# Mutations in a minibinder against 3-hydroxyanthranilate 3,4-dioxygenase

The target was 3-hydroxyanthranilate 3,4-dioxygenase from *Burkholderia cenocepacia*.

Target sequence: MLSYGKPFNFQRWIDEHVHLLKPPVGNQQVWQDSDFIVTVVGGPNRRTDYHDDPLEEFFYQLRGNAYLNLWIDGKRERVELKEGDVFLLPPHVRHSPQRPESGSACLVIERQRPEGTVDGFEWYCDACGERVHRVELQLKSIVNDLPPLFDAFYESEEKRRCPRCGVVHPGKQGRTD

Starting binder, the first lead: MAKLSKSARDRIYRRIAEAADQRNRSSSNRSSSAGGPSEAQQEFNRIVLELAEEFKDNPEGMEMLDDLLWFLEI

Here is the predicted structure of the unmutated complex.
Amino acid sequence: MLSYGKPFNFQRWIDEHVHLLKPPVGNQQVWQDSDFIVTVVGGPNRRTDYHDDPLEEFFYQLRGNAYLNLWIDGKRERVELKEGDVFLLPPHVRHSPQRPESGSACLVIERQRPEGTVDGFEWYCDACGERVHRVELQLKSIVNDLPPLFDAFYESEEKRRCPRCGVVHPGKQGRTD
Amino acid sequence: MAKLSKSARDRIYRRIAEAADQRNRSSSNRSSSAGGPSEAQQEFNRIVLELAEEFKDNPEGMEMLDDLLWFLEI
Repeated sequence: MLSYGKPFNFQRWIDEHVHLLKPPVGNQQVWQDSDFIVTVVGGPNRRTDYHDDPLEEFFYQLRGNAYLNLWIDGKRERVELKEGDVFLLPPHVRHSPQRPESGSACLVIERQRPEGTVDGFEWYCDACGERVHRVELQLKSIVNDLPPLFDAFYESEEKRRCPRCGVVHPGKQGRTD
Repeated sequence: MAKLSKSARDRIYRRIAEAADQRNRSSSNRSSSAGGPSEAQQEFNRIVLELAEEFKDNPEGMEMLDDLLWFLEI
């Protein structure tokens, strides 16, 4: 039984879904209930948090350009995802995807997380690079539990205060370049 | 000019959270046969677009919607 259906033309599928590959929806998962989580992510979109995925993430920048801000050996690094690029991100590498272009599209492949594993989300000081705050959750509770944790960070000067240099992280207005 | 009422905020949150839960658990909604979005994904898309249209002139409501959808890009 071909439970995920027959092959289809992927570029045509993307063309038919472009109205969803932008705010407010932003992305479209290609198949449901699969071990591979196959998503096409559009733009524009920016975020100031960094994601700690316990598994690998695969990127294929199909249209337009994007970039990932990473933390490698204590330094903020920028990895370009130019149209046509592929990239395989190792587990636990902190990354903050930035997708400034309307009309862009990126194929992102992840795996279903093993039960009991967590994803992390972190903010880093724009002035000195110290980690300011970290939250963790199991993805099954992400919609219910994550927004209050993010809101608690954004609403608290003390949570946003860099433990090293004392500069207060600007929350959503943080650095994305 | 904070224009988003508490009841509107609660409704946006509940509708998105319930739709996302249904999409993520989509065991009751089989994938579409043509490789298109599942019924649960289509319903999620519809709810997001409906809320976006309802709050299109309310910057705080649109910001809240954007914030909630960030989490679903994981």

All structures and binding effects described here were predicted computationally, and none was measured.

## P37I, L69M and E73Q

Binder P37 rested on target H17 and L69 on target P24, while E73 grazed target N27, E110 and nearby residues. In the modelled complex, this mutant bound more favorably than the starting design and became the current lead. I37 added target Q28, M69 moved to target V25, and Q73 settled against target N27. Removing a negative charge near target E110 may have helped, but no mutation was tested alone.

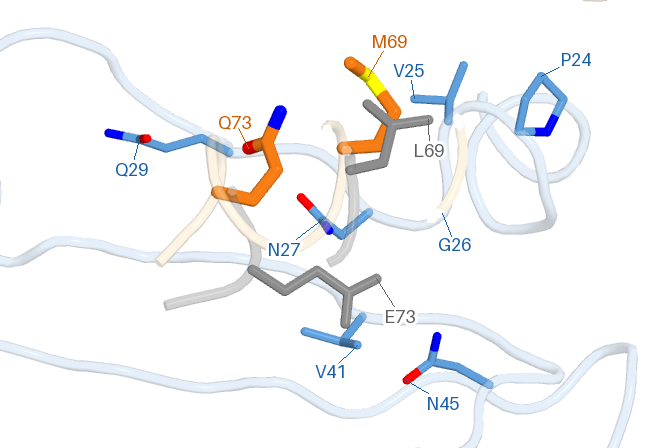
E73Q and L69M near target P24, V25 and N27, with old side chains gray, new ones orange and target residues blue. Only one of the repeated predictions is pictured each time, with dashes for its possible hydrogen bonds; the text follows the consensus of the predictions, so the two can differ.

## N45H, L72Y and Q73T

Binder N45, L72 and Q73 touched target L20, V143 and N27, respectively. The combination was predicted to hurt binding and was dropped. Each new side chain formed a hydrogen bond, but binder L49 lost target V25 and I74 lost target I142. The polar gains may not have repaid the lost nonpolar packing.

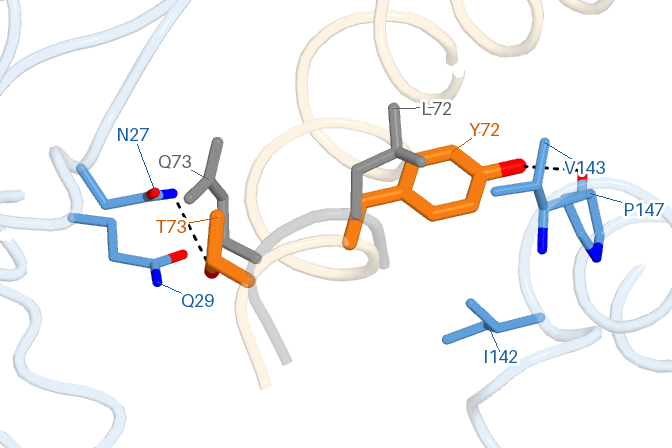
Q73T and L72Y near target N27, I142 and V143.

## S28E

Binder S28, in the long loop, had no lasting target contact. The mutation was computed to be affinity-neutral and was not kept. Glutamate found no partner either, suggesting that this side chain contributed little.

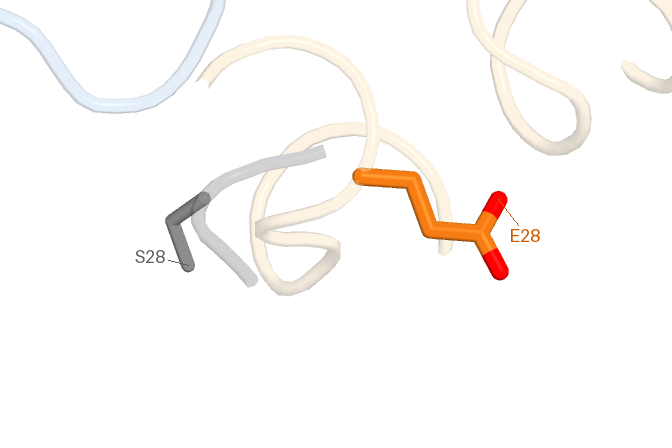
S28E, with the old binder overlaid on the new pose and no target residue close enough to draw.

## A52F, F71V and L72V

Binder A52 touched target P24, F71 lay against target L146, P147 and F150, and L72 met target V143. The mutant was modelled to bind less favorably than the current lead. The binder shifted: F52 retained target P24, but V71 reached only target I142 and L146, and V72 had no stable partner. The valines were possibly too short to cover this hydrophobic patch.

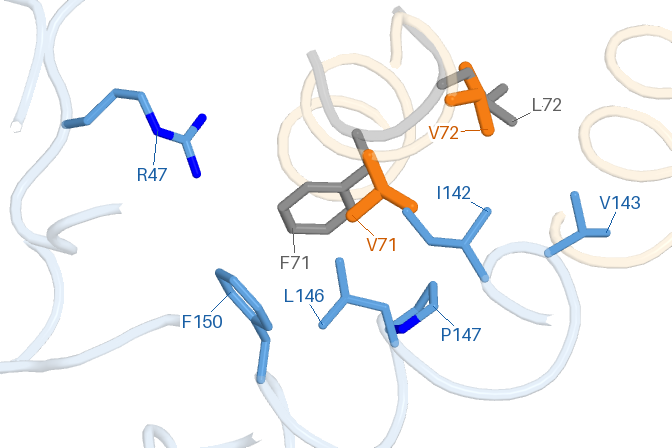
F71V and L72V near target I142, V143, L146 and F150.

## M69N

Binder M69, in helix 3, rested on target V25. The prediction appeared binding-neutral, and methionine stayed. Asparagine kept that contact and hydrogen-bonded to the backbone of target V25, perhaps offsetting its smaller nonpolar surface.

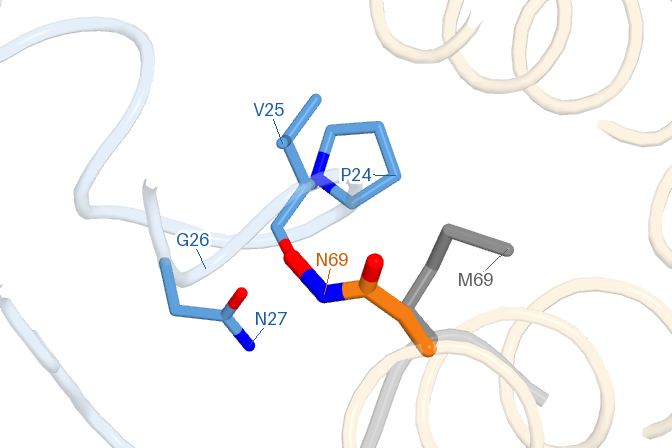
M69N near target P24, V25 and G26.

## A20L, F71E and L72N

Binder A20 grazed target V143, L72 pressed against it, and F71 covered target L146, P147 and F150. Together the mutations were computed to reduce affinity. L20 and N72 both contacted target V143, but E71 lost target F150. Placing a carboxylate against nonpolar residues was a plausible cost.

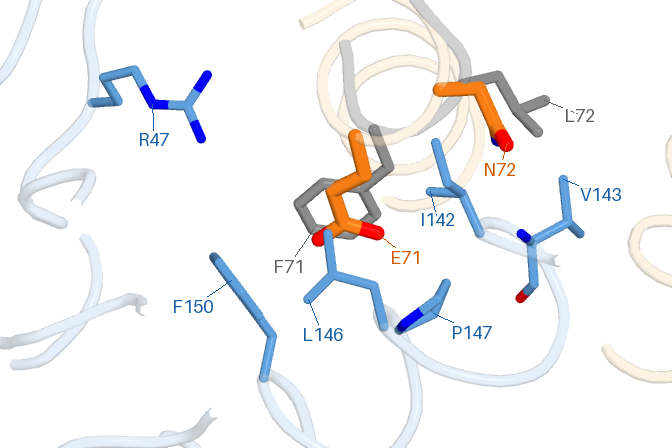
F71E and L72N near target V143, L146 and F150.

## F71L

The ring of binder F71 contacted target L146, P147 and F150. In the modelled complex, the leucine mutant bound about as favorably as the current lead, which was retained. Leucine reached the same residues, suggesting that hydrophobic coverage mattered more than aromaticity.

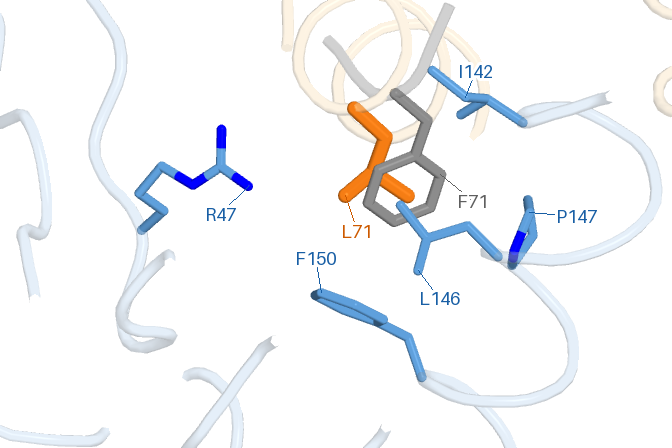
F71L near target L146, P147 and F150.

## S27Y

Binder S27, in the long loop, lay against target Q32. Predicted binding seemed unaffected, and serine stayed. Y27 contacted target D33 and hydrogen-bonded to it through the binder backbone, a bond that needs no particular side chain.

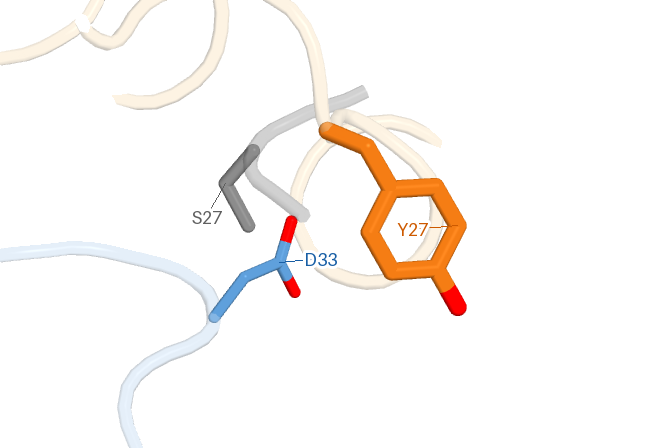
S27Y near target D33, with the old binder overlaid on the new pose.

## N45Y, D67E and I74L

Binder N45 touched target L20, D67 formed a salt bridge with target K172, and I74 met target F121 and I142. This set lowered the expected affinity. Y45 extended to target V25, Q28 and Q29, and L74 kept the same partners. E67 preserved the bridge but approached target D151, while binder V48 lost target P24. Charge repulsion or disturbed packing may have been responsible.

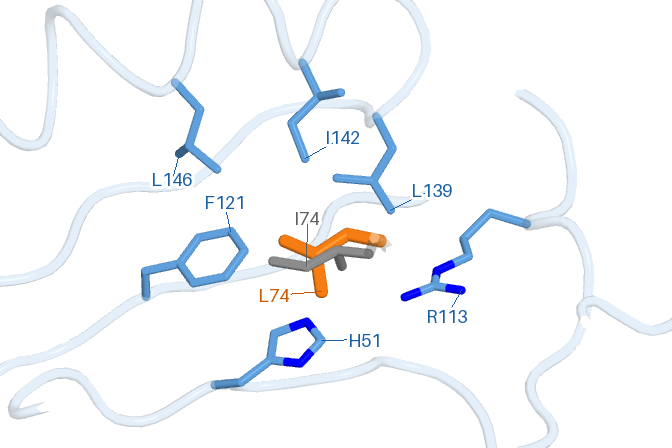
I74L near target F121 and I142.

## R25G, Q42A and W70D

Binder R25 and Q42 had no persistent contacts, and W70, in helix 3, leaned on target R47. The modelled mutant bound more favorably than the current lead and replaced it. D70 hydrogen-bonded to target N45 and, through its backbone, to target R47, whereas G25 and A42 made little or no contact. A small acidic residue plausibly suited this polar, basic site, although its contribution was not isolated.

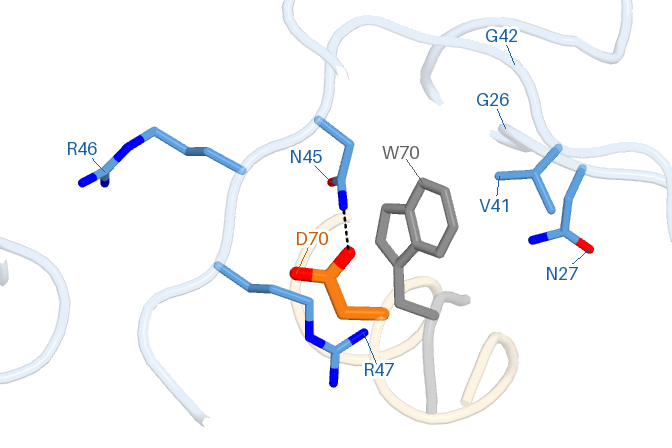
W70D near target N45, R46 and R47.

## D66E

Binder D66, in helix 3, had no regular target partner. The mutation was predicted to hurt binding slightly. E66 only brushed target P23, and binder D70 lost its hydrogen bonds to target N45 and R47, which may explain the small decline.

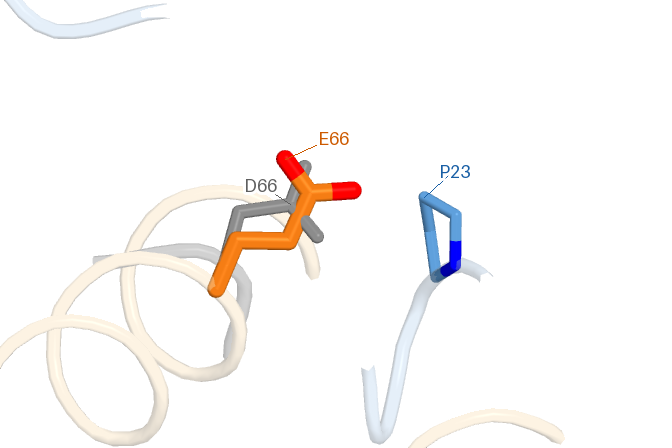
D66E near target P23.

## A17L, G35I and L49M

Binder A17 touched target V143, the G35 backbone bonded to target W13, and L49 covered target P24 and V25. The combination was computed to be affinity-reducing. L17 added target P147 and I35 added target F8, but M49 lost target P24, and binder Y13 lost contacts with target V143 and N144. The added bulk may have displaced useful interactions.

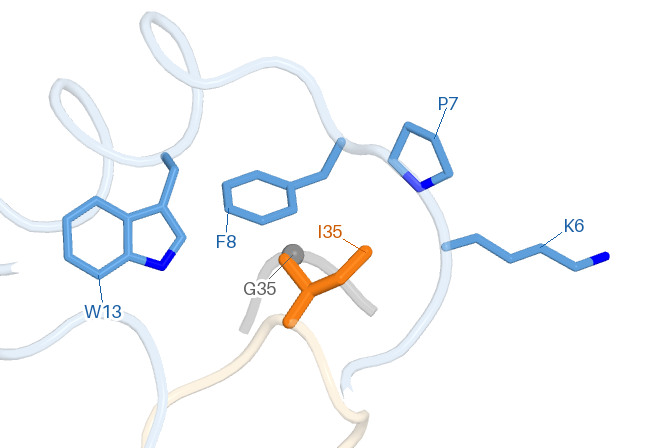
G35I near target F8 and W13.

## Y13I, D21T and G35W

Binder Y13 engaged target V143, N144 and P147, D21 had no stable partner, and G35 bonded to target W13. The mutant was modelled to bind about as well as the current lead and was not adopted. W35 gained target R12, E16 and H17, while I13 nearly lost contact and T21 made none. Gains and losses may have cancelled.

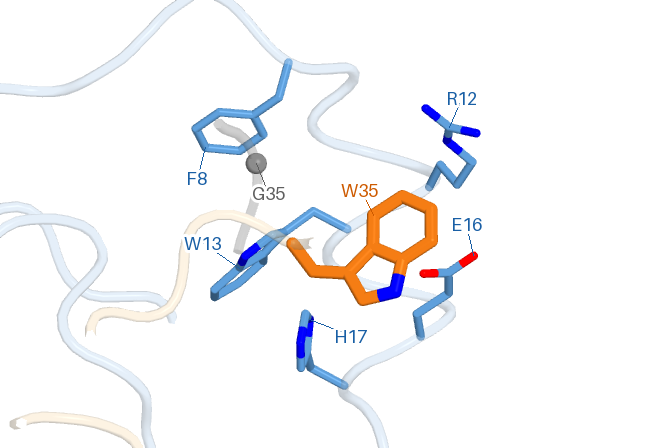
G35W near target R12, W13, E16 and H17.

## S26P

Binder S26, in the long loop, only skimmed target D33. Proline seemed to help predicted binding slightly and was carried forward. It made only marginal contact with target Q32 and D33, so contacts did not explain the gain. Its ring may have stiffened the loop.

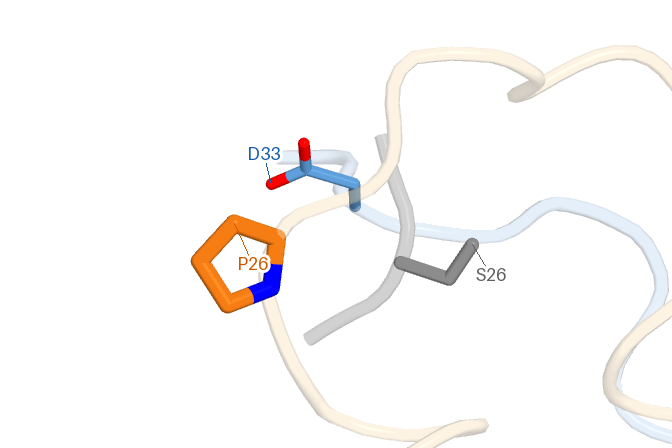
S26P near target D33, with the old binder overlaid on the new pose.

## Y13R, S31A and G36P

Binder Y13 touched target P147, S31 grazed the target's N-terminal loop, and the G36 backbone bonded to target W13. The set was computed to be affinity-neutral and was not kept. P36 retained that bond and rested on target W13 and H17, while R13 and A31 hardly reached the target. Losing the salt bridge from binder E63 to target K172 may have offset any gain.

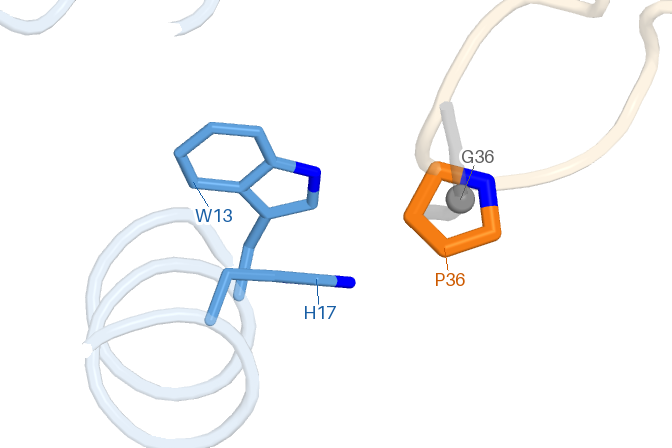
G36P near target W13 and H17.

## R30T, S32T and I74F

Binder R30 engaged target Y4 and D33, S32 bonded to the backbone of target V30, and I74 met target H51, F121 and L139. Modelled binding roughly matched that of the current lead, which stayed. Both threonines made only faint contact, and F74 lay against target E110, R113, L139 and I142. The loop's polar contacts therefore seemed replaceable.

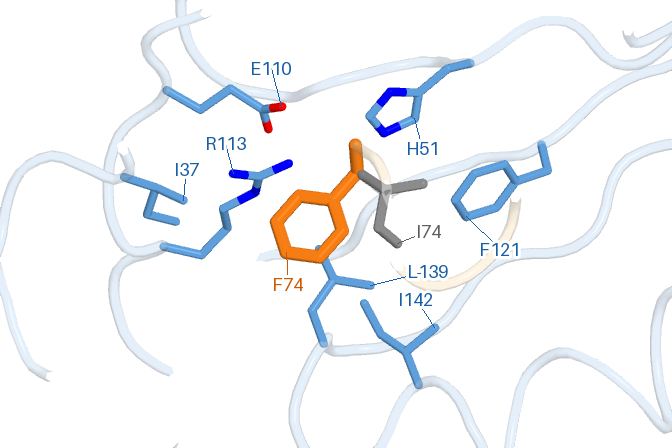
I74F near target E110, R113, L139 and I142.

## P26R, L68F and F71W

Binder P26 grazed target Q32 and D33, L68 grazed target P147, and F71 covered target L146, P147 and F150. The mutations appeared to hurt predicted binding. R26 engaged target D33, F68 reached target V143, and W71 kept the same partners. Contacts did not explain the decline, although crowding or loss of the proline might.

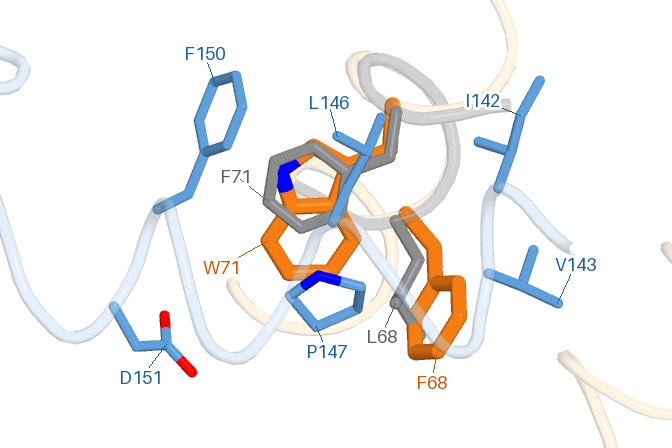
F71W and L68F near target V143, L146, P147 and F150.

## A17N, P26R and V48M

Binder A17 touched target V143, P26 skimmed target Q32 and D33, and V48 sat on target P24 and V25. This combination reduced the computed affinity. N17 and R26 hydrogen-bonded to target N144 and K140, respectively, while M48 largely withdrew from target P24 and V25. Trading nonpolar packing for hydrogen bonds may have been costly, as may losing the proline.

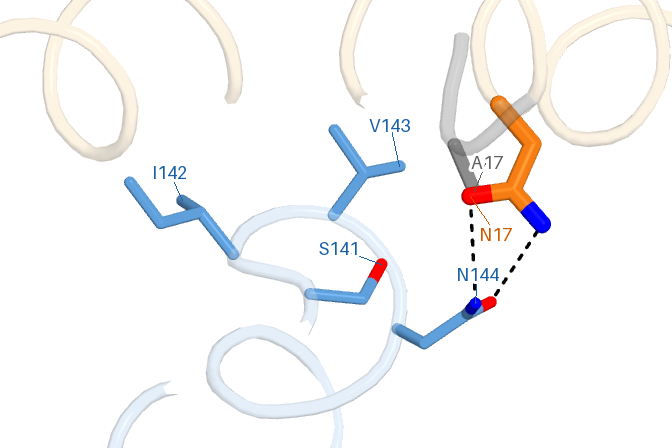
A17N near target V143 and N144.

## G36P, Q41E and F71L

Binder G36 bonded to target W13, Q41 contacted target Q28 and Q29, and F71 covered target L146, P147 and F150. In the modelled complex, the mutant bound less favorably than the current lead. P36 lost contact, E41 exchanged target Q28 for Q32, and L71 kept its partners. Because F71L alone and G36P in another combination had appeared neutral, Q41E or an interplay among the mutations was the likelier cause.

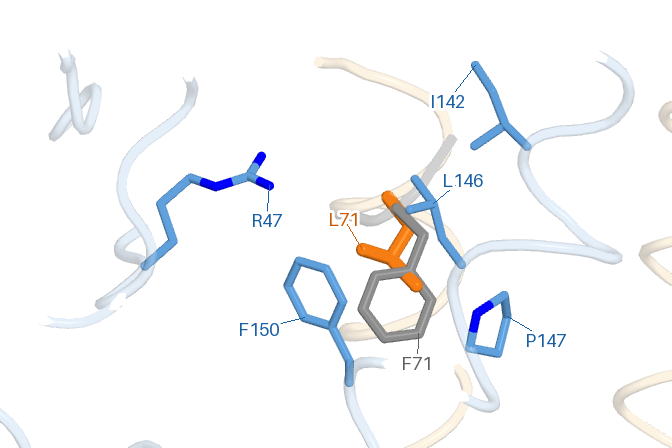
F71L near target L146, P147 and F150.

## Final design

The best design carried R25G, S26P, P37I, Q42A, L69M, W70D and E73Q. It was predicted to bind far more favorably than the start, with moderate confidence in the interface.

Final sequence: MAKLSKSARDRIYRRIAEAADQRNGPSSNRSSSAGGISEAQAEFNRIVLELAEEFKDNPEGMEMLDDLMDFLQI

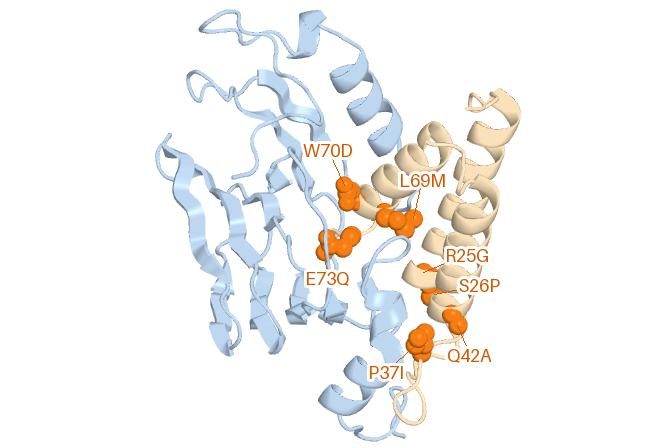
The final complex, with the target pale blue, the binder pale orange and side chains that differ from the start as orange spheres.

The predictions favored nonpolar coverage of two target patches. Binder F71 covered target L146, P147 and F150, where leucine also served, with binder Y13 and A17 alongside. Binder V48, L49 and A52 covered the patch at target P24 and V25. Elsewhere, binder I74 met target H51, F121 and L139, and binder I37 met target W13 and H17.

At polar sites, the favored design held aspartate at binder position 70 beside target N45 and R47, and neutral glutamine at 73, though each arrived with other mutations. Binder E63 and D67 paired with target K172, and proline at binder position 26 gave a slight predicted benefit.

The predictions disfavored combinations that put valine, glutamate or tryptophan at binder position 71, replaced binder L72, enlarged binder N45, or loosened packing on target P24 and V25. Extra hydrogen bonds did not rescue those mutants.